The target was a DUF4411 family protein from Archaeoglobaceae. The site under study comprised the end of a helix, the loop leading out of it, and a separate, largely hydrophobic loop.

Target sequence: MAVVYIIDSSSLIDLMDCNPIDIYPSVWKRLIDLHLEDRLYSHIEVYLEIESQDDELKKWAKEQKNKYPNLFRSYSTAQQKYLADILKNFEAFVKINGNTYKDADPWLVALALEIRKTPTIFGPNEPIIVTEEILKGNKVKIPYVSNHYGIKCLKIFDVFRHEGWRF

Starting nanobody (VHH): EVQLVESGGGLVQPGGSLRLSCAASDYDVSEGNNGWYRQAPGKGREFVAAILRFGTINYADSVKGRFTISRDNSKNTVYLQMNSLRAEDTAVYYCAARDLRLGPEDYWGQGTQVTVSS

Co-folded model of the target and the binder:
Amino acid sequence: MAVVYIIDSSSLIDLMDCNPIDIYPSVWKRLIDLHLEDRLYSHIEVYLEIESQDDELKKWAKEQKNKYPNLFRSYSTAQQKYLADILKNFEAFVKINGNTYKDADPWLVALALEIRKTPTIFGPNEPIIVTEEILKGNKVKIPYVSNHYGIKCLKIFDVFRHEGWRF
Amino acid sequence: EVQLVESGGGLVQPGGSLRLSCAASDYDVSEGNNGWYRQAPGKGREFVAAILRFGTINYADSVKGRFTISRDNSKNTVYLQMNSLRAEDTAVYYCAARDLRLGPEDYWGQGTQVTVSS
Repeated sequence: MAVVYIIDSSSLIDLMDCNPIDIYPSVWKRLIDLHLEDRLYSHIEVYLEIESQDDELKKWAKEQKNKYPNLFRSYSTAQQKYLADILKNFEAFVKINGNTYKDADPWLVALALEIRKTPTIFGPNEPIIVTEEILKGNKVKIPYVSNHYGIKCLKIFDVFRHEGWRF
Repeated sequence: EVQLVESGGGLVQPGGSLRLSCAASDYDVSEGNNGWYRQAPGKGREFVAAILRFGTINYADSVKGRFTISRDNSKNTVYLQMNSLRAEDTAVYYCAARDLRLGPEDYWGQGTQVTVSS
């Protein structure tokens, strides 16, 4: 019923490239407005990918993480169980997530499955992963894996259209 | 400290109506997400209705068309108008709030009993 967006690093990077925050602060404020309605999250692994680059996106992400501790969701037991299932079905998609920077993609799918199973206090949720990756044949990327689990994907500007935003 | 106080519960016959109120203190209902849950004896808490910060409203399928959530920002109060009440609506009704500007916590009231009995 209620859509919950789960935003990937690729979409945040593209947004900063196309809509730098110093020029388009209202665009970035709209993302936080969605979070304030419990309708947008990301994952701590996305934060770690962003943090590895010393740029304006890192600065924004650090400020938002400090201000909104739940914006970049932490690991959970439910996510680990879903990750184990994803590993069984899509070994090449799931990398060993050690103490170094890793692809956040399996964790975004796991978080989406967690959110779908465990609604927010304001009703049942339909998770949508926000990523700039596209479904190309049988390439094992976020859209392919998400489709297997019945989870929709949108690009960042398709979220704007879906929400009816105009700037 | 955020406090939510429910009122308006009571005993009502099937087909009757009640209006629940949730008065908030140390929390601005216009700036947060607000909702109602209910819990029947021996069951888990069940989502009823929500009104989000920017006005989006959600209802559980079981109450759509019968219940209406609203808020009055001047009174800092959230309401649940319950019409066409049925025996299965019997429960303790809880007000809930979440304001991510204040922190990640969910806030709950003490509950108010609604009993629908023929």

All structures and outcomes here were computed, so they are plausible predictions that no measurement has checked. Numbering is sequential along each chain rather than by an antibody scheme. Every substitution was in the binder, and each mutant was built on and compared with the reference, the best design so far.

The first mutant was G55A+R98V. G55 in CDR2 grazed target E37, while R98 in CDR3 packed against target D38 and F122 and formed a salt bridge with D38. The mutant was predicted to interact more weakly than the reference. A55 remained marginal, and V98 reached only F122, so the missing salt bridge was a likely cause.

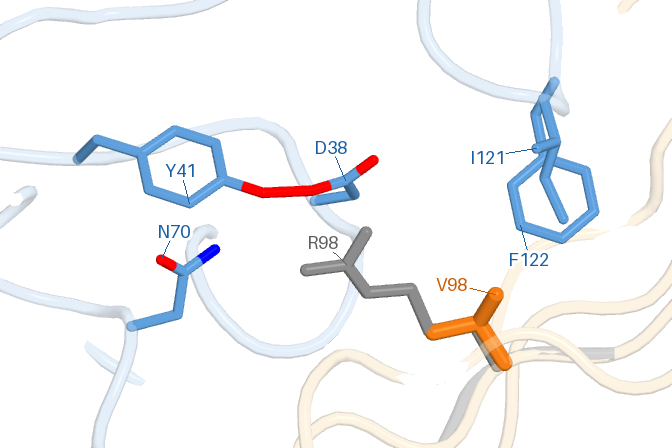
R98V beside target D38, I121 and F122, with the old side chain gray, the new one orange and target residues blue. Here and below, any dashes link polar atoms that lie close in one sampled model; only those that persist from model to model count as bonds in the text.

In L52V+R101H, CDR2's L52 had rested on target E37 and F122, and CDR3's R101 on target L36. The model expected diminished binding. It could not place the mutant reliably, leaving no contacts to explain the loss.

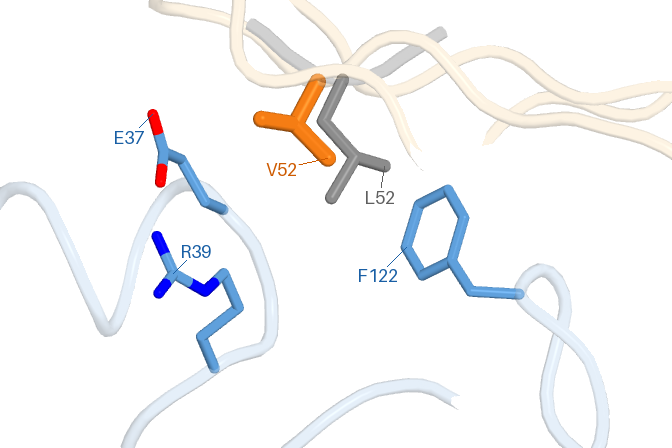
L52V with target E37, R39 and F122.

L100K+E105Y altered CDR3, where L100 lay against target H35, L36 and D38 and E105 had no consistent partner. Binding probably deteriorated sharply. No dependable pose emerged, though lysine may have been a poor substitute at a position used for nonpolar packing.

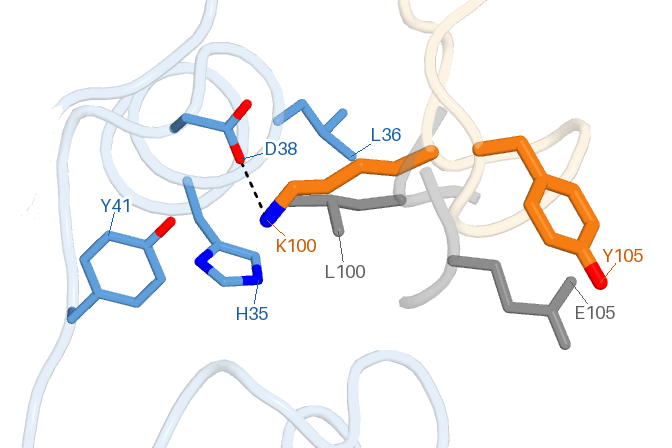
L100K+E105Y near target H35, L36 and D38.

R98F changed only the arginine that paired with target D38 and touched F122. Its predicted affinity came out behind the reference. The ring packed against target D38, I121 and F122, but the salt bridge was gone, as were contacts from binder N33 to target E37 and binder R101 to target L36. Extra hydrophobic contact apparently could not replace the charge pair.

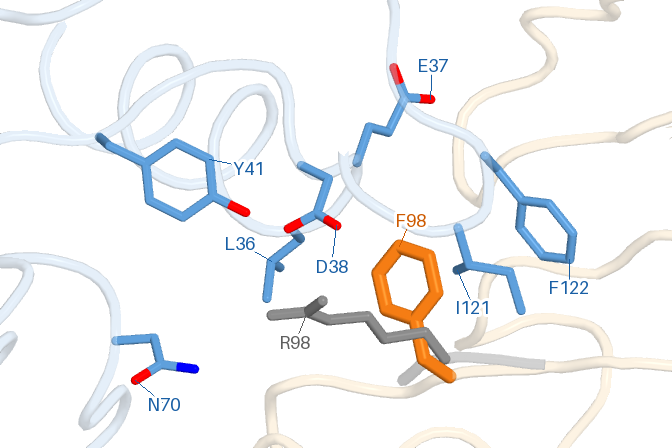
R98F among target D38, I121 and F122.

R101P+D106F replaced CDR3 residues that touched target L36 and I121, respectively. The mutant was computed to associate about as readily as the reference, which was retained. P101 still met L36, and F106 covered target T120 and I121, but framework Y37 lost its hydrogen bond to the target backbone at I121. Gains and losses may have cancelled.

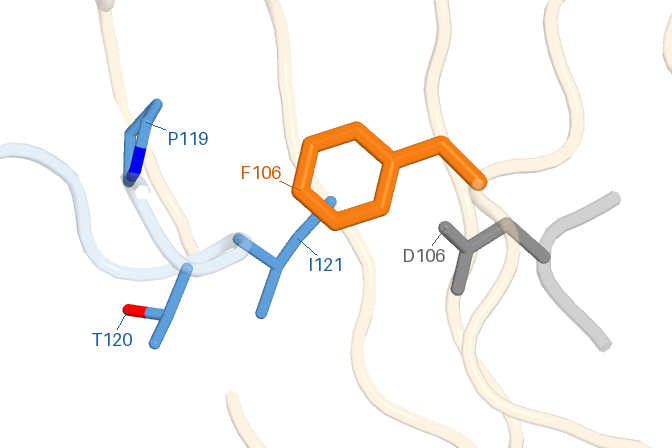
D106F beside target P119, T120 and I121.

In N33R+D106G, N33 of CDR1 had hydrogen-bonded to the backbone of target L36 and packed against E37 and F122, while D106 had touched target I121. Predicted affinity declined steeply. The pose was uncertain, so crowding by arginine at the short asparagine's position remained only a conjecture.

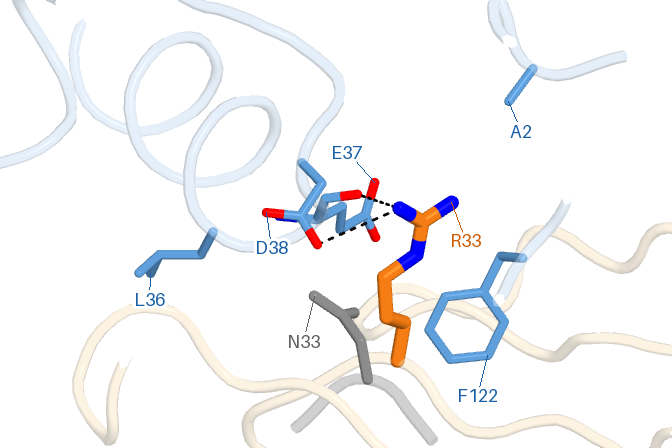
N33R near target L36, E37, D38 and F122.

L52P+D106F changed the leucine on target E37 and F122 and the aspartate on target I121. The modelled interaction was weaker than the reference's. P52 kept both partners and F106 again added target T120, while binder R98 lost target F122. These contacts explained little, though proline may have strained CDR2.

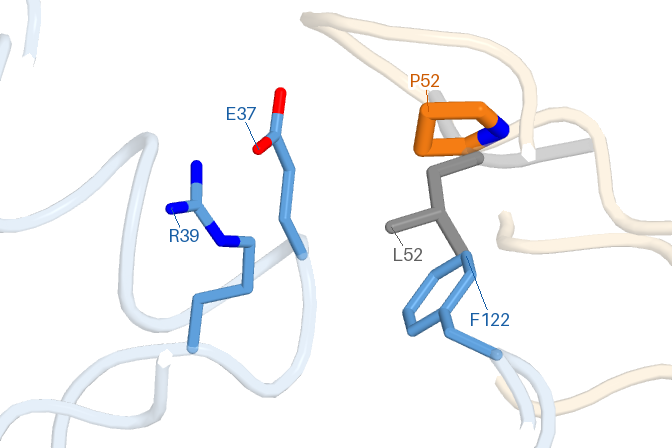
L52P with target E37, R39 and F122.

L100I exchanged the leucine against target H35, L36 and D38 for its isomer. The model expected improved binding, and this became the reference. I100 packed against H35 and L36. Elsewhere, binder F54 gained target L36 and binder A96 gained target F122, while the N33 contact with target E37 and the R98 contact with F122 lapsed. The β-branched side chain may have seated CDR3 better against the helix.

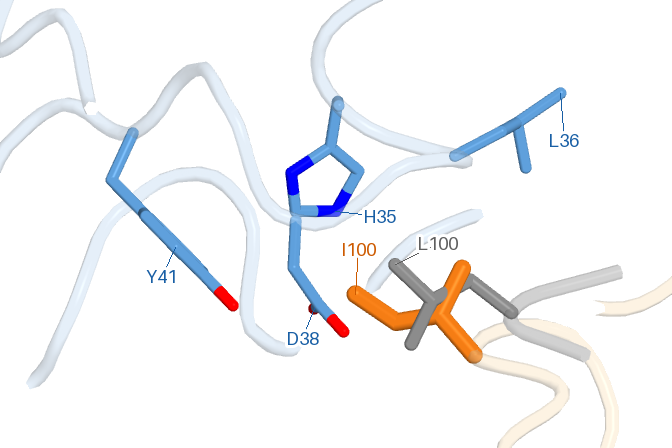
L100I beside target H35, L36 and D38.

L52K+F54L altered CDR2, where L52 now touched target E37, and F54 covered target D33, L36 and E37 and hydrogen-bonded to E37 through its backbone. Binding probably deteriorated greatly. K52 bonded to the E37 backbone and binder R53 formed a salt bridge with target D33, yet L54 no longer reached L36. The new polar contacts perhaps failed to pay for a partly buried lysine and a lost aromatic ring.

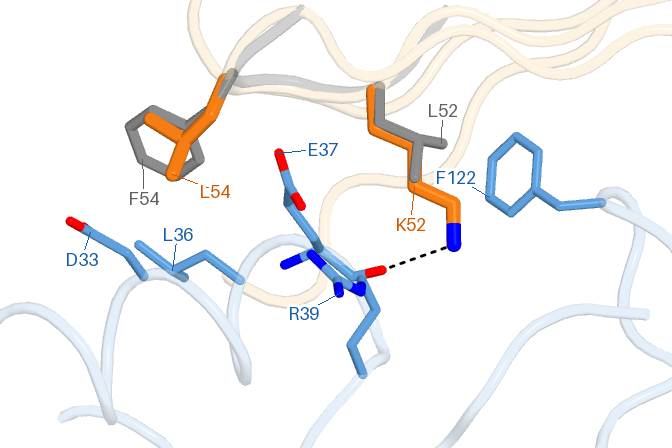
L52K+F54L with target D33, L36, E37 and F122.

L52G+R53M replaced CDR2 neighbours that packed against target E37 and L36, respectively. Predicted affinity came out ahead, and both substitutions were carried forward. G52 only brushed target E37 and F122, whereas M53 kept L36 and added a hydrogen bond from its backbone to E37. Framework Y37 also gained a bond to the backbone of target T120. Removing bulk may have let CDR2 settle around E37, though neither substitution was tested alone.

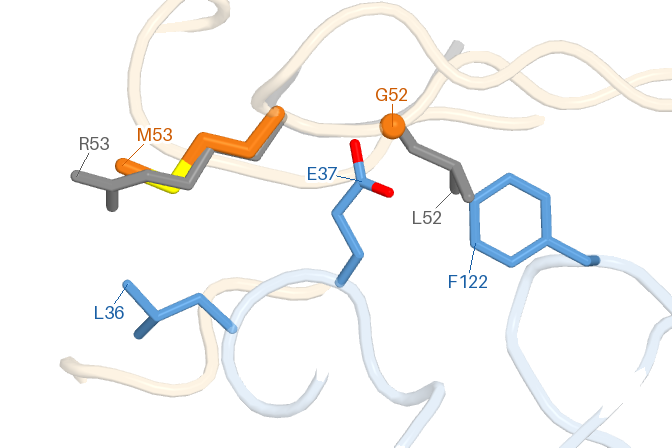
L52G+R53M near target L36, E37 and F122.

I100P changed the isoleucine that, in this reference, contacted target H35, L36 and D38. The mutant was computed to associate less readily. Proline kept only L36, and a new hydrogen bond from binder N33 to target D38 apparently did not offset the smaller packing surface.

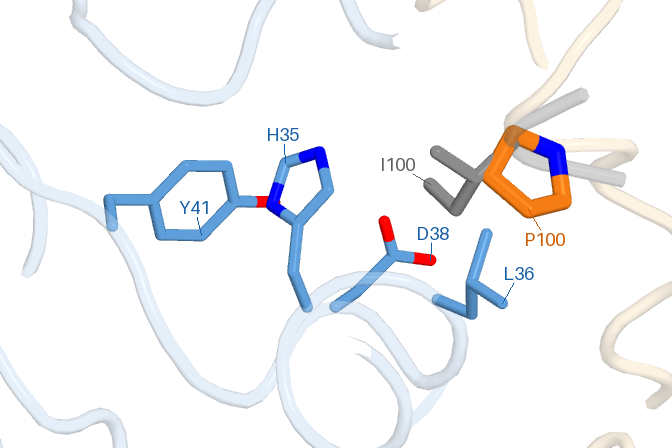
I100P beside target H35, L36 and D38.

In N33W+G52H, N33 had bonded to the backbone of target L36 and touched E37 and I121, while G52 had skimmed target E37 and F122. Predicted affinity fell sharply. No reliable pose was found; the added rings plausibly overfilled the space between the target's helix and hydrophobic loop.

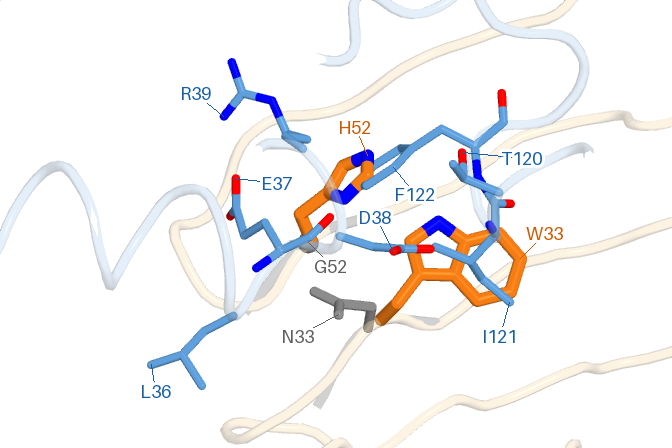
N33W+G52H laid onto the earlier design's pose, near target L36, E37, I121 and F122.

F54Y+R98K changed the ring on target D33, L36 and E37 and the arginine paired with target D38. The modelled interaction roughly matched that of the reference, which stayed in place. Y54 kept its packing and added a hydrogen bond to D33, and K98 preserved the salt bridge, although binder Y37 lost its bond to the backbone of target I121. An aromatic ring and a positive charge seemed to be the features that mattered.

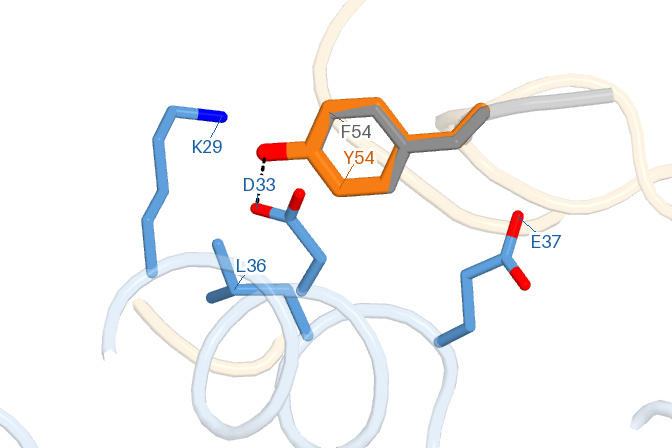
F54Y with target K29, D33, L36 and E37.

In A50S+P104I, A50 of CDR2 had packed against target F122, and P104 of CDR3 had grazed target N70. The model expected greatly diminished binding. S50 still met F122 and I104 packed against N70, but binder N58 lost its hydrogen bond to the F122 backbone. A hydroxyl against the phenyl ring may have been costly, as may the loss of proline's restraint on CDR3.

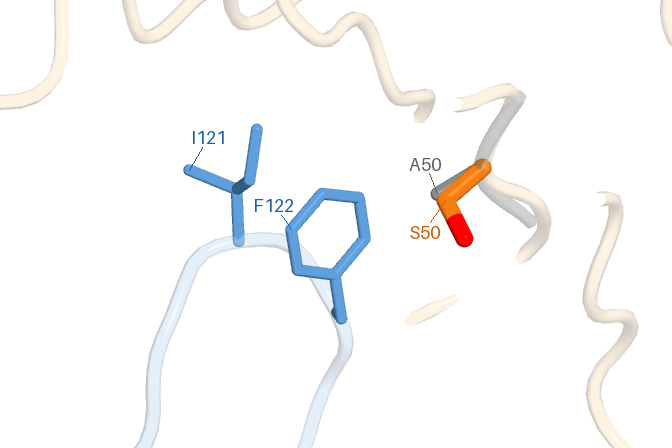
A50S beside target I121 and F122.

T56F+N58F replaced polar CDR2 residues. T56 had hydrogen-bonded to target E37 and R39 and packed against R39 and F122, while N58 had touched F122 and bonded to its backbone. Binding probably improved, and the mutant became the reference. F56 lay against R39 and F122 and bonded to E37 through its backbone, and F58 packed against target M1, A2 and F122. Broader nonpolar burial around F122 likely outweighed the lost side-chain hydrogen bonds.

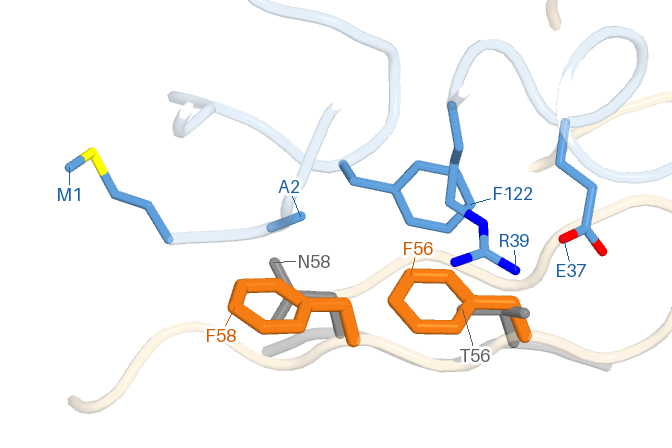
T56F+N58F with target M1, A2, E37, R39 and F122.

R101M changed the arginine that now packed against target L36 and Y68. Its predicted affinity came out far behind the reference. The binder shifted pose, and M101 found no stable partner. Arginine may have helped anchor CDR3 here, although proline had been tolerated alongside D106F in an earlier background.

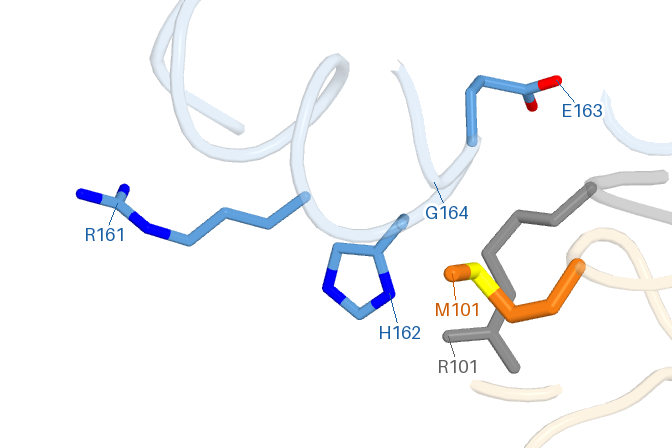
R101M, with the old binder laid onto the new pose, near target R161, H162, E163 and G164.

G52L+R101L restored leucine where glycine had brushed target E37 and F122, and replaced the arginine on target L36 and Y68. The mutant was computed to associate far less readily. With no trustworthy pose the contributions could not be separated, but the result echoed that of R101M.

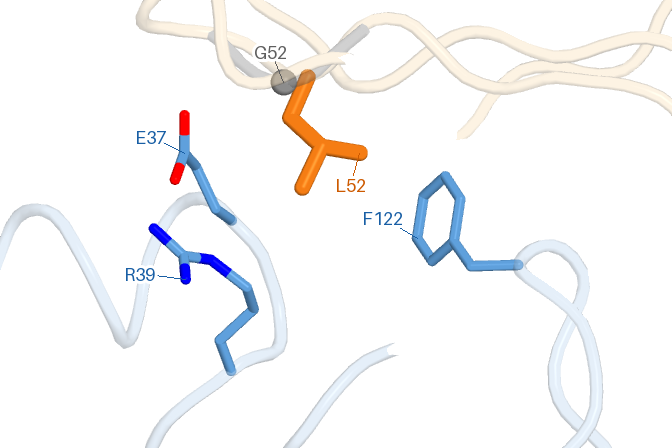
G52L beside target E37, R39 and F122.

The best design overall was therefore L52G+R53M+T56F+N58F+L100I. It was predicted to bind far better than the starting nanobody, with a confidently modelled interface.

Final sequence: EVQLVESGGGLVQPGGSLRLSCAASDYDVSEGNNGWYRQAPGKGREFVAAIGMFGFIFYADSVKGRFTISRDNSKNTVYLQMNSLRAEDTAVYYCAARDIRLGPEDYWGQGTQVTVSS

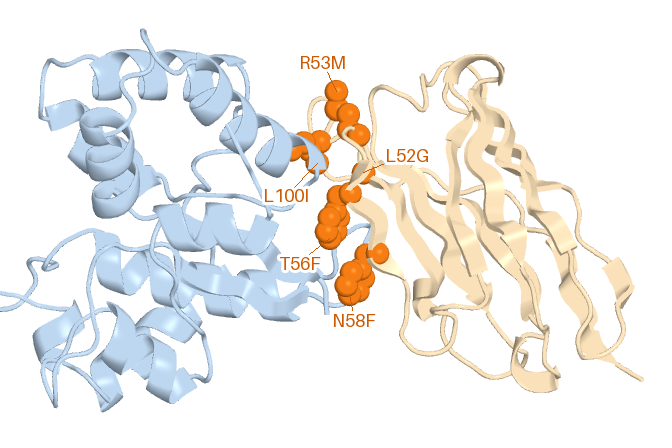
The final complex, with the target pale blue, the binder pale orange and side chains that differ from the start as orange spheres.

Taken together, the predictions favored a binder that held both the target's L36–D38 segment and its I121–F122 loop. Around target F122 they favored nonpolar packing from binder F47, A50, F56 and F58, with framework Y37 hydrogen-bonding to the loop's backbone. Target E37 was best met by the CDR2 backbone from positions 53 to 56, in a loop carrying G52 with M53 and an aromatic ring at 54. Along the target helix they favored N33 for its bond to the L36 backbone, isoleucine at 100 against H35 and L36, and arginine at 101 against L36 and Y68. Target D38 called for a positive charge at binder position 98.

The predictions argued against a hydrophobic residue at 98, proline at 100 and methionine at 101. More tentatively, because these came only in paired substitutions, they disfavored bulky residues at 33, histidine or lysine at 52, leucine at 54, serine at 50 and lysine at 100.